The target is the uncharacterized protein YhcO from Escherichia coli O157:H7.

Target sequence: MNIYTFDFDEIESQEDFYRDFSQTFGLAKDKVRDLDSLWDVLMNDVLPLPLEIEFVHLGEKTRRRFGALILLFDEAEEELEGHLRFNVRH

Starting nanobody sequence: EVQLVESGGGLVQPGGSLTLSCAASGSNFRFMTMAWYRQAPGKKRELVAGIRMTGKTFYADSVKGRFTISRDNAKNSVYLQMNSLRAEDTAVYYCAVSYVLSGPPDHWGQGTLVTVSS

Here is the predicted structure of the unmutated complex.
Amino acid sequence: MNIYTFDFDEIESQEDFYRDFSQTFGLAKDKVRDLDSLWDVLMNDVLPLPLEIEFVHLGEKTRRRFGALILLFDEAEEELEGHLRFNVRH
Amino acid sequence: EVQLVESGGGLVQPGGSLTLSCAASGSNFRFMTMAWYRQAPGKKRELVAGIRMTGKTFYADSVKGRFTISRDNAKNSVYLQMNSLRAEDTAVYYCAVSYVLSGPPDHWGQGTLVTVSS
């Protein structure tokens, strides 16, 4: 299982995340541009499952700023029955 | 920022029914866990029902079988259908939103009063 790490010391906006996510998985420009399109990518067999997504360096202020994104990955992990794993580290 | 406005509260007799509505403003409604809480005079605010972005629902034991939560993402709205109302259901009902699957809500509405009395 491959682990893909996103560093929230370097990611300052959801747009930064979408750019980094797209580069990581070799996705076309604008395929992931908002929470709806991200959810579609996660649910529609686009990514090489099984895999793990890891968010690192999330402080409390950053967790609040990215709350919807974090919840989306928590929901995706459950919906995909753990074939996508999601972990958050400080 | 998310704003939540509840409506539909009122006076109803025991055994009656009432539908509460909560309109949400702001982006990302579809990706939120929405919930109803209630607070009776002199008591702590307690969870009544919730609905996840996936549509999965959960209820307090005291309301199971009597209350139904639903959401309409096109209208950015969540609803609570309350049937077979009892005097102990009298409370201020609050709409709430969370960015976590478990834990306290991140945003609250102003509340709507439901009074169940003869």

All structures and effects on binding described here come from computation, not experiment.

## Round 1: position 100

The edit is valine 100 to phenylalanine in the binder's CDR3, where valine only grazes target Leu71. My guess from the prediction is that it leaves binding about unchanged, and the starting design remains the incumbent. The ring reaches target Arg63 and Ile70, but covering this extra surface apparently adds little.

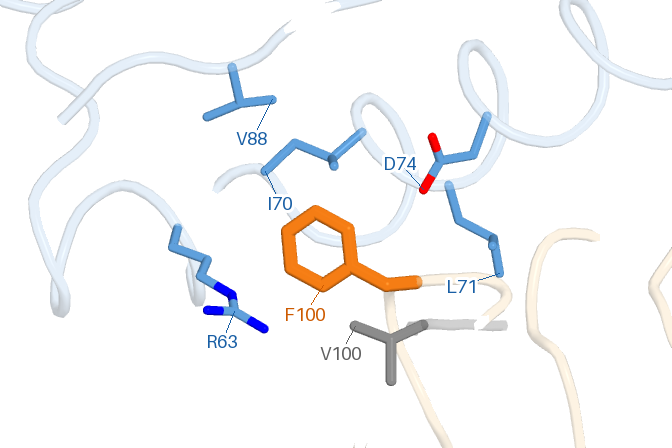
Valine 100 to phenylalanine, with the old side chain in gray, the new one in orange, and target residues including Arg63, Ile70 and Leu71 in blue. Here and below, any dashes link polar atoms that lie close in one sampled model; the description keeps to bonds found in a majority of the models.

## Round 2: position 53

Methionine 53 to phenylalanine alters a CDR2 residue that rests against target Trp39 and Glu75. The edit is predicted to be neutral for binding and is not kept. Phenylalanine retains both contacts and adds target Leu71 and Leu72, while binder Arg52 loses its salt bridge to target Glu75. The gain and loss may cancel.

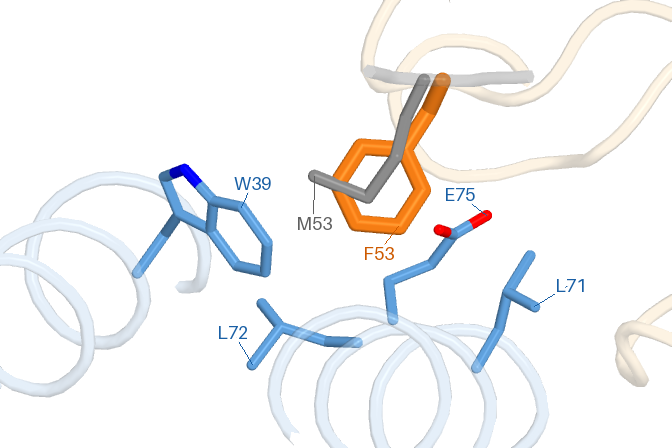
Methionine 53 to phenylalanine, with target Trp39, Leu71, Leu72 and Glu75.

## Round 3: positions 53 and 54

Methionine 53 to phenylalanine returns alongside threonine 54 to lysine. In CDR2, the methionine meets target Trp39 and Glu75, and the threonine brushes Glu75 and Glu79. Once both edits are in the sequence, predicted affinity is lower, so the incumbent stays. The complex is too uncertain for contacts to be read. Since phenylalanine alone is neutral, suspicion falls on the lysine or the pairing.

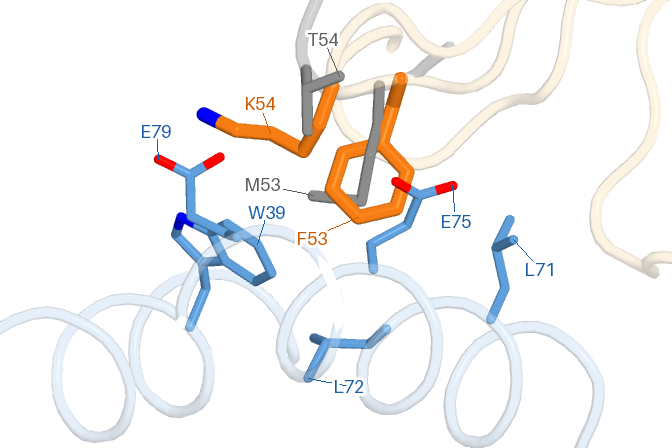
Methionine 53 to phenylalanine and threonine 54 to lysine, with target Trp39, Glu75 and Glu79.

## Round 4: positions 32 and 99

This round combines methionine 32 to phenylalanine in CDR1 with tyrosine 99 to isoleucine in CDR3. The methionine skims target Leu71, and the tyrosine lies over Gly67. The expected effect on affinity is probably detrimental, and neither edit is kept. Binder Phe32 contacts target Ala68 and Leu71, and Ile99 stays on target Gly67, but binder Leu101 leaves target Glu75. Added bulk at 32 may shift the loops, though the edits cannot be separated.

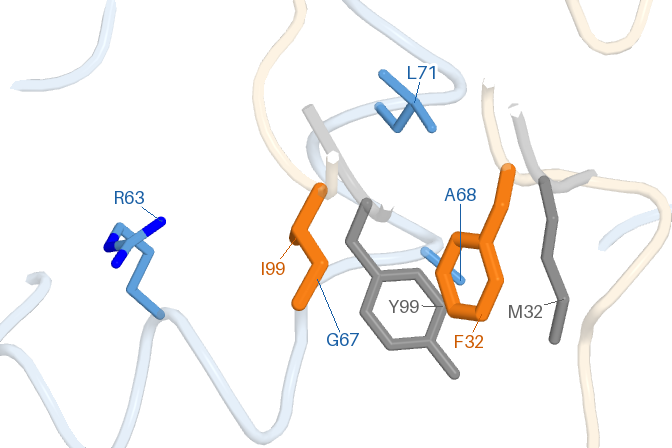
Tyrosine 99 to isoleucine and methionine 32 to phenylalanine, with target Gly67, Ala68 and Leu71.

## Round 5: positions 58 and 100

Phenylalanine 58 to tyrosine in CDR2 accompanies valine 100 to phenylalanine. The old residue at 58 has no lasting target contact, and the valine just reaches target Leu71. Going by the prediction, my guess is that the pair strengthens binding, and it becomes the incumbent.

Binder Phe100 settles against target Arg63, Ile70 and Val88, and binder Leu101 gains a backbone hydrogen bond to target Asp74. Because Phe100 alone is neutral, Tyr58 seems to matter, by itself or in combination. It makes no steady contact either, so the contacts do not explain its role.

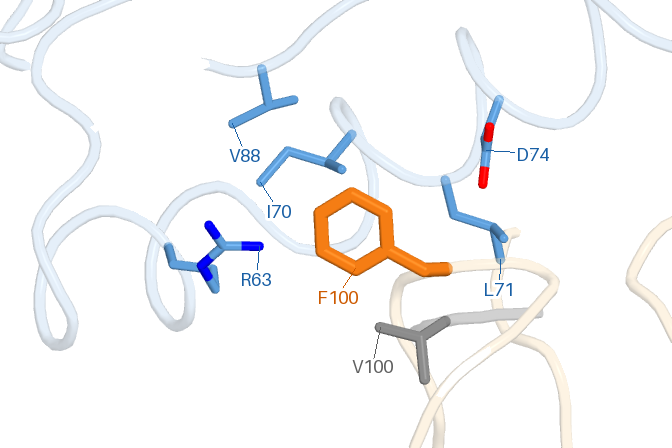
Valine 100 to phenylalanine, with target Arg63, Ile70, Asp74 and Val88.

## Round 6: position 100

Phenylalanine 100 to tyrosine adds a hydroxyl to the ring touching target Arg63, Ile70 and Val88. The edit is modelled as neutral for binding, so phenylalanine stays. Tyrosine keeps the first two contacts but not Val88. Elsewhere, binder Glu1 gains a salt bridge to target Arg64 as binder Arg52 loses one to target Glu78, plausibly an even trade.

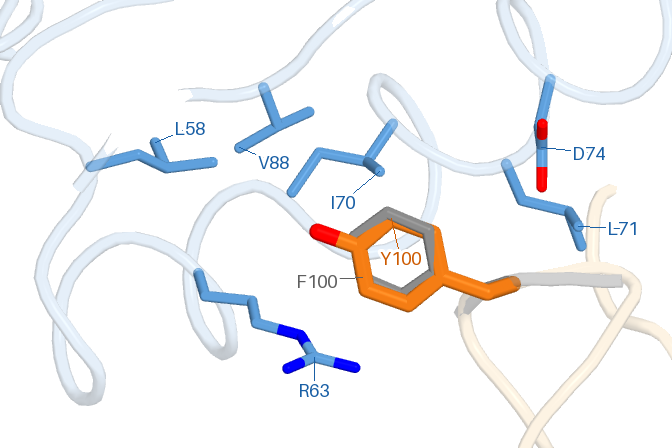
Phenylalanine 100 to tyrosine, with target Arg63, Ile70 and Val88.

## Round 7: positions 32 and 101

The edits are methionine 32 to serine and leucine 101 to lysine. The methionine hardly meets target Leu71, while the leucine, in CDR3, lies against Leu71, Asp74, Glu75 and Glu78. With both in the sequence, predicted affinity is far higher, and this design becomes the incumbent.

Lys101 forms salt bridges with target Asp74 and Glu77, while Ser32 remains marginal. Binder Met53, Tyr99 and Phe100 gain contacts with target Leu71, Ala68 and Gly67, respectively. A positive charge likely suits this acidic patch better than leucine does, and a smaller residue at 32 may let the loops sit closer. Neither edit is tested alone.

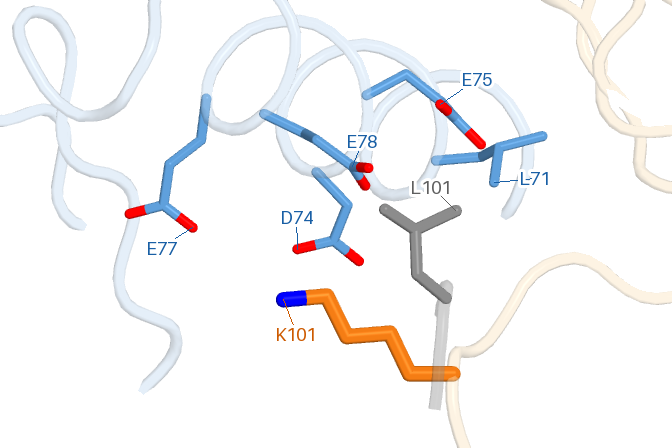
Leucine 101 to lysine, with target Asp74, Glu75, Glu77 and Glu78.

## Round 8: positions 28 and 100

Asparagine 28 to serine in CDR1 is paired with phenylalanine 100 to glutamate. The asparagine contacts target Ala68, and the ring covers Arg63, Gly67 and Ile70. No real effect on affinity is expected, and the incumbent stands. Both new side chains make only glancing contact, and binder Lys101 trades its salt bridges with target Asp74 and Glu77 for one with Glu78 and a hydrogen bond to the Asp74 backbone. This rearrangement may offset the lost packing.

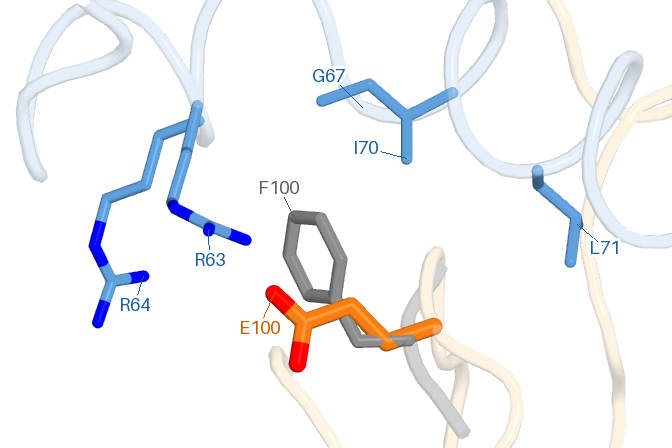
Phenylalanine 100 to glutamate, with target Arg63, Gly67, Ile70 and Leu71.

## Round 9: positions 100 and 101

Phenylalanine 100 to glutamate now comes with lysine 101 to arginine. The ring sits on target Arg63, Gly67 and Ile70, and the lysine pairs with Asp74 and Glu77. My reading of the prediction is that binding stays about the same, so the pair is set aside. Glu100 only brushes target Leu71, while Arg101 forms salt bridges with target Asp74 and Glu78. Retaining the positive charge probably preserves the match to this patch.

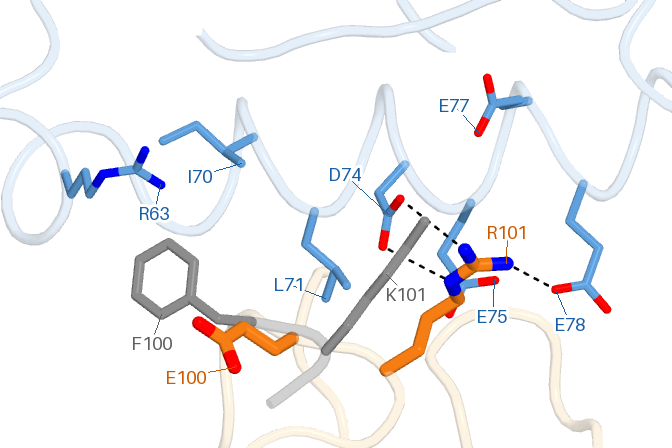
Lysine 101 to arginine and phenylalanine 100 to glutamate, with target Leu71, Asp74 and Glu78.

## Round 10: position 100

Phenylalanine 100 to glutamate is made alone, removing the ring from target Arg63, Gly67 and Ile70. The edit is predicted to be slightly favorable for binding and joins the incumbent.

The glutamate scarcely reaches target Leu71. Binder Thr54 and Lys101 both gain packing against target Glu75, and the lysine bridges to target Glu78 in place of Asp74 and Glu77. The small benefit may come from how these neighbors settle, although similar shifts bring no net gain in round 8.

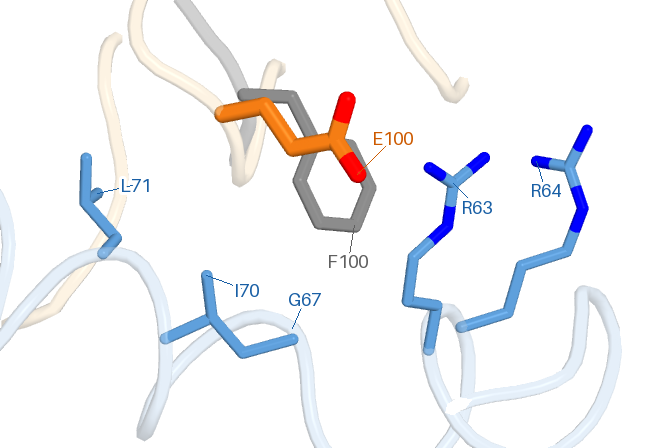
Phenylalanine 100 to glutamate, with target Arg63, Arg64, Ile70 and Leu71.

## Round 11: positions 32 and 53

Serine 32 to isoleucine and methionine 53 to tyrosine enlarge two side chains. The serine grazes target Leu71, and the methionine nestles against Trp39, Leu71 and Glu75. Once they are in place, computed affinity is far lower, and both are dropped. No reliable binding arrangement emerges. Crowding near target Leu71 is possible, but there are no dependable contacts to show it or to single out either edit.

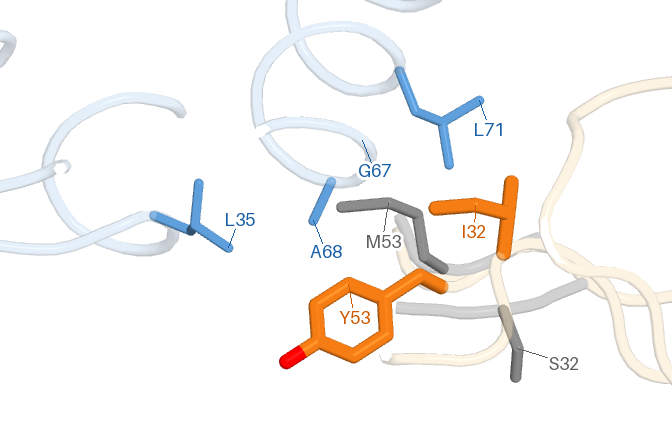
Methionine 53 to tyrosine and serine 32 to isoleucine, with the old binder overlaid on the new pose beside target Leu35, Gly67, Ala68 and Leu71.

## Round 12: position 101

The edit is lysine 101 to tyrosine. The lysine lies along target Asp74 and Glu75, hydrogen bonds to the Asp74 backbone and forms a salt bridge with Glu78. The predicted effect on affinity is strongly detrimental, so lysine stays. Tyrosine keeps only a faint contact with target Asp74, and binder Thr54 leaves target Glu75. This isolated edit suggests that the acidic patch needs a flexible, positive partner.

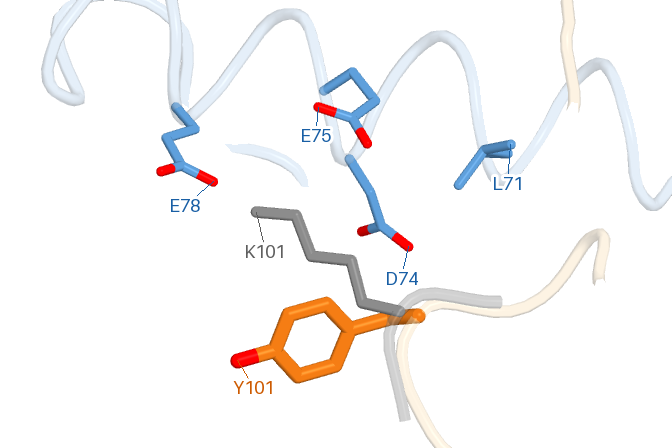
Lysine 101 to tyrosine, with target Asp74, Glu75 and Glu78.

## Round 13: position 33

Threonine 33 to valine swaps a hydroxyl for a methyl in CDR1, at a residue lightly touching target Leu71 and Glu75. My guess, based on the computation, is that it weakens binding, and it is not kept. Valine presses against target Leu71, and binder Glu100 gains a salt bridge to target Arg64. However, binder Lys56 loses its bridge to target Glu78, and binder Lys101 comes off target Glu75. A polar residue may better suit the border of this acidic surface.

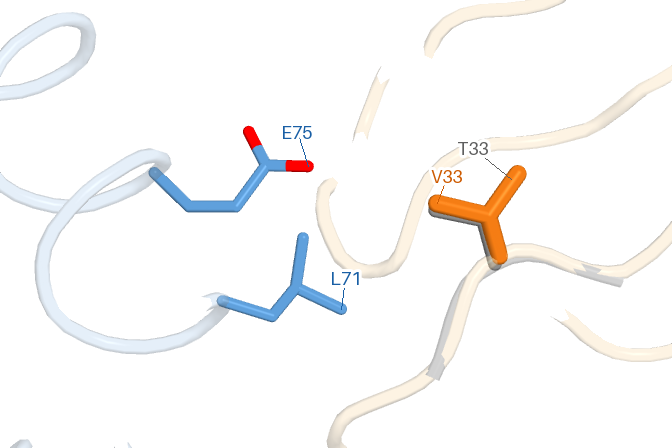
Threonine 33 to valine, with target Leu71 and Glu75.

## Round 14: positions 101 and 104

Lysine 101 to arginine is combined with proline 104 to leucine in CDR3. The lysine engages target Asp74, Glu75 and Glu78, while the proline has no consistent contact. The pair is predicted to be unfavorable for binding, and the incumbent holds. Arginine bridges to target Asp74 and Glu78, and the leucine finds no steady partner, so the contacts leave the loss unexplained. Arginine is tolerated in round 9, which hints that proline helps shape the loop.

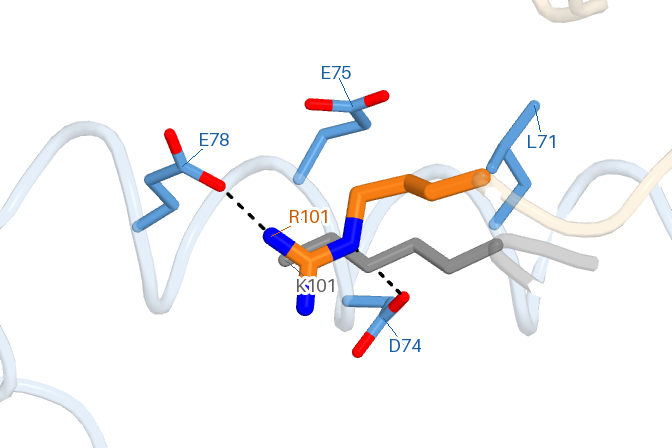
Lysine 101 to arginine, with target Asp74, Glu75 and Glu78.

## Round 15: positions 28 and 52

The edits are asparagine 28 to threonine and arginine 52 to tyrosine. The asparagine touches target Ala68, and the arginine, in CDR2, forms salt bridges with Glu75 and Glu78. With these in the sequence, affinity is expected to be far lower, and neither is retained. The binder can no longer be placed with confidence. Losing the arginine's charge pairing is the likelier cause, though the threonine may contribute.

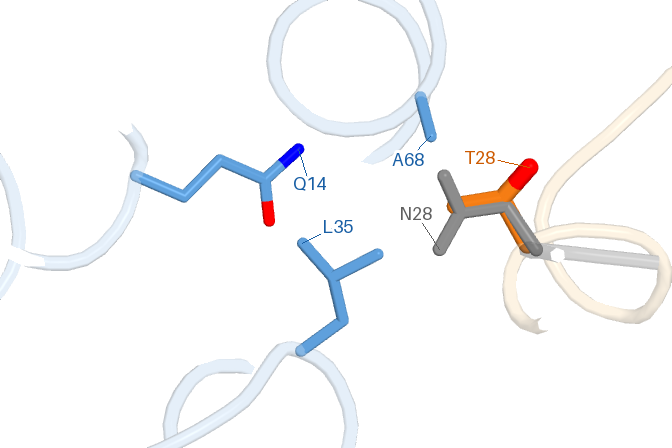
Asparagine 28 to threonine, with target Gln14, Leu35 and Ala68.

## Round 16: positions 30 and 99

Arginine 30 to histidine in CDR1 comes with tyrosine 99 to asparagine. The arginine forms a salt bridge with target Asp36, and the tyrosine covers Gly67 and Ala68. The expected effect on affinity is essentially none, so the incumbent remains. His30 hydrogen bonds to target Asp36, and Asn99 still meets target Gly67. Each retains a partner, which may be enough at these sites.

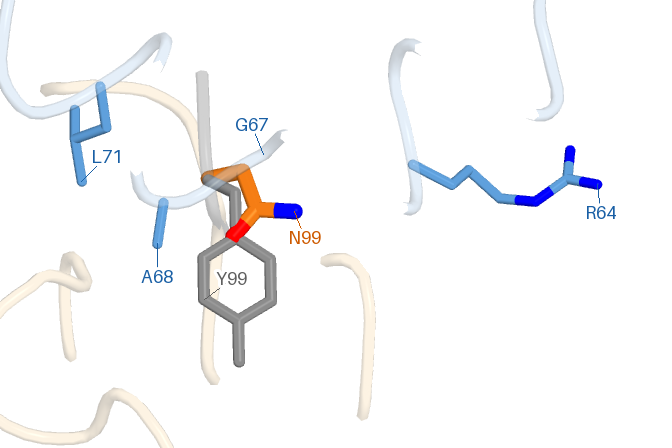
Tyrosine 99 to asparagine, with target Gly67 and Ala68.

## Round 17: position 99

Tyrosine 99 to methionine replaces the ring over target Gly67 and Ala68 with a flexible chain. My guess from the model is that binding is about unchanged, and tyrosine stays. Methionine keeps the Gly67 contact. As in the previous round, binder Met53 gains target Leu72, and binder Thr54 replaces Phe31 against target Trp39. An aromatic ring at 99 appears dispensable.

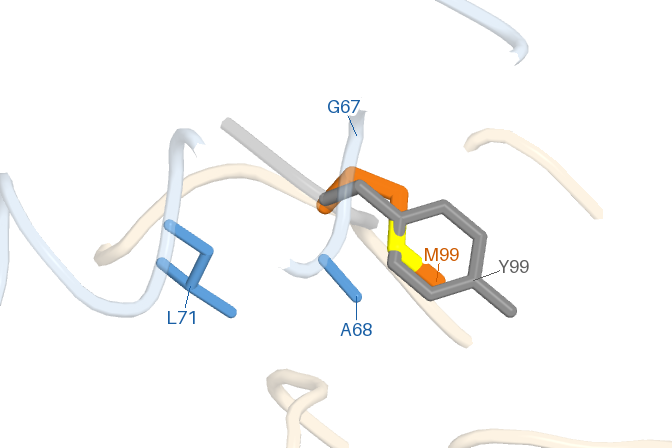
Tyrosine 99 to methionine, with target Gly67, Ala68 and Leu71.

## Round 18: position 54

Threonine 54 to lysine is made alone, at a residue resting against target Glu75 and Glu79. The edit is predicted to be highly unfavorable for binding and is discarded. The lysine lies against target Trp39 instead of pairing with either glutamate. Binder Phe31 loses that tryptophan, and binder Lys56 loses its salt bridge to target Glu78. A long, charged chain seems to disrupt its neighbors here, consistent with round 3.

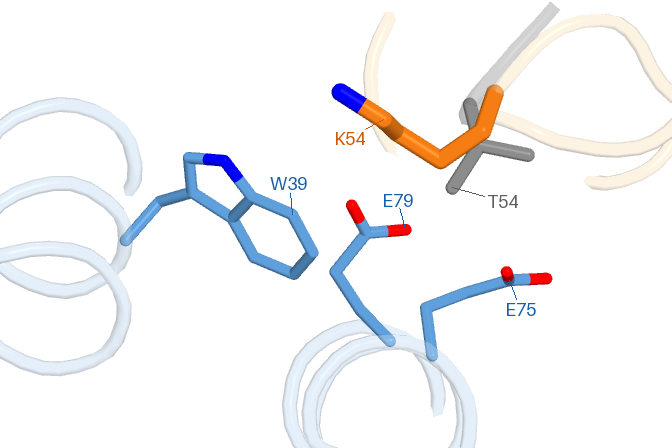
Threonine 54 to lysine, with target Trp39, Glu75 and Glu79.

## The best design and what the target favors

The best design is the incumbent from round 10, predicted to bind far better than the start, with a confidently modelled interface. It carries methionine 32 to serine, phenylalanine 58 to tyrosine, valine 100 to glutamate and leucine 101 to lysine.

Final sequence: EVQLVESGGGLVQPGGSLTLSCAASGSNFRFSTMAWYRQAPGKKRELVAGIRMTGKTYYADSVKGRFTISRDNAKNSVYLQMNSLRAEDTAVYYCAVSYEKSGPPDHWGQGTLVTVSS

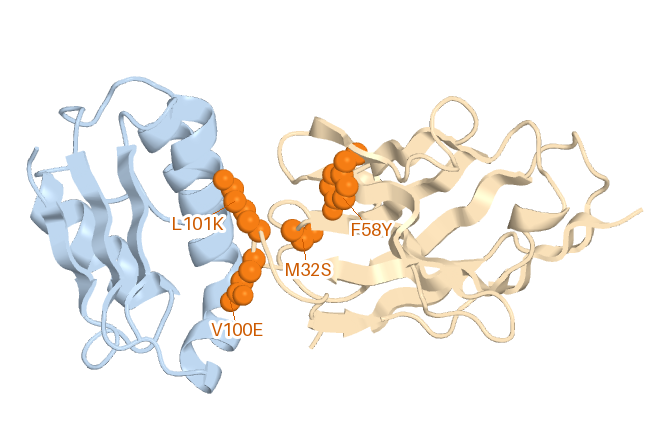
The whole final complex, with the target in pale blue, the binder in pale orange and the side chains that differ from the start as orange spheres.

The predictions favor well-placed positive charge along the target's acidic helix, where Asp74, Glu75, Glu78 and Glu79 meet binder Arg52, Lys56 and Lys101. The evidence is clearest at 101, where arginine appears tolerable but tyrosine is very costly. Nearby acids do not guarantee that lysine will help: position 54 strongly prefers the compact threonine.

Hydrophobic packing completes the modelled interface, with binder Phe31 on target Leu35, Trp39 and Leu72, and binder Met53 on target Trp39 and Leu71. Phenylalanine is also tolerated at 53 in the starting design. Binder position 30 supplies a polar partner for target Asp36, while 99 and 100 accept varied side chains, and extra packing at 100 brings no dependable gain.

The predictions also favor keeping binder Ser32, Tyr58 and Pro104, although that evidence comes from paired edits. They argue against lysine at 54, valine at 33 and tyrosine at 101 and, less directly, against bulk at 32 or removing the positive charge at 52.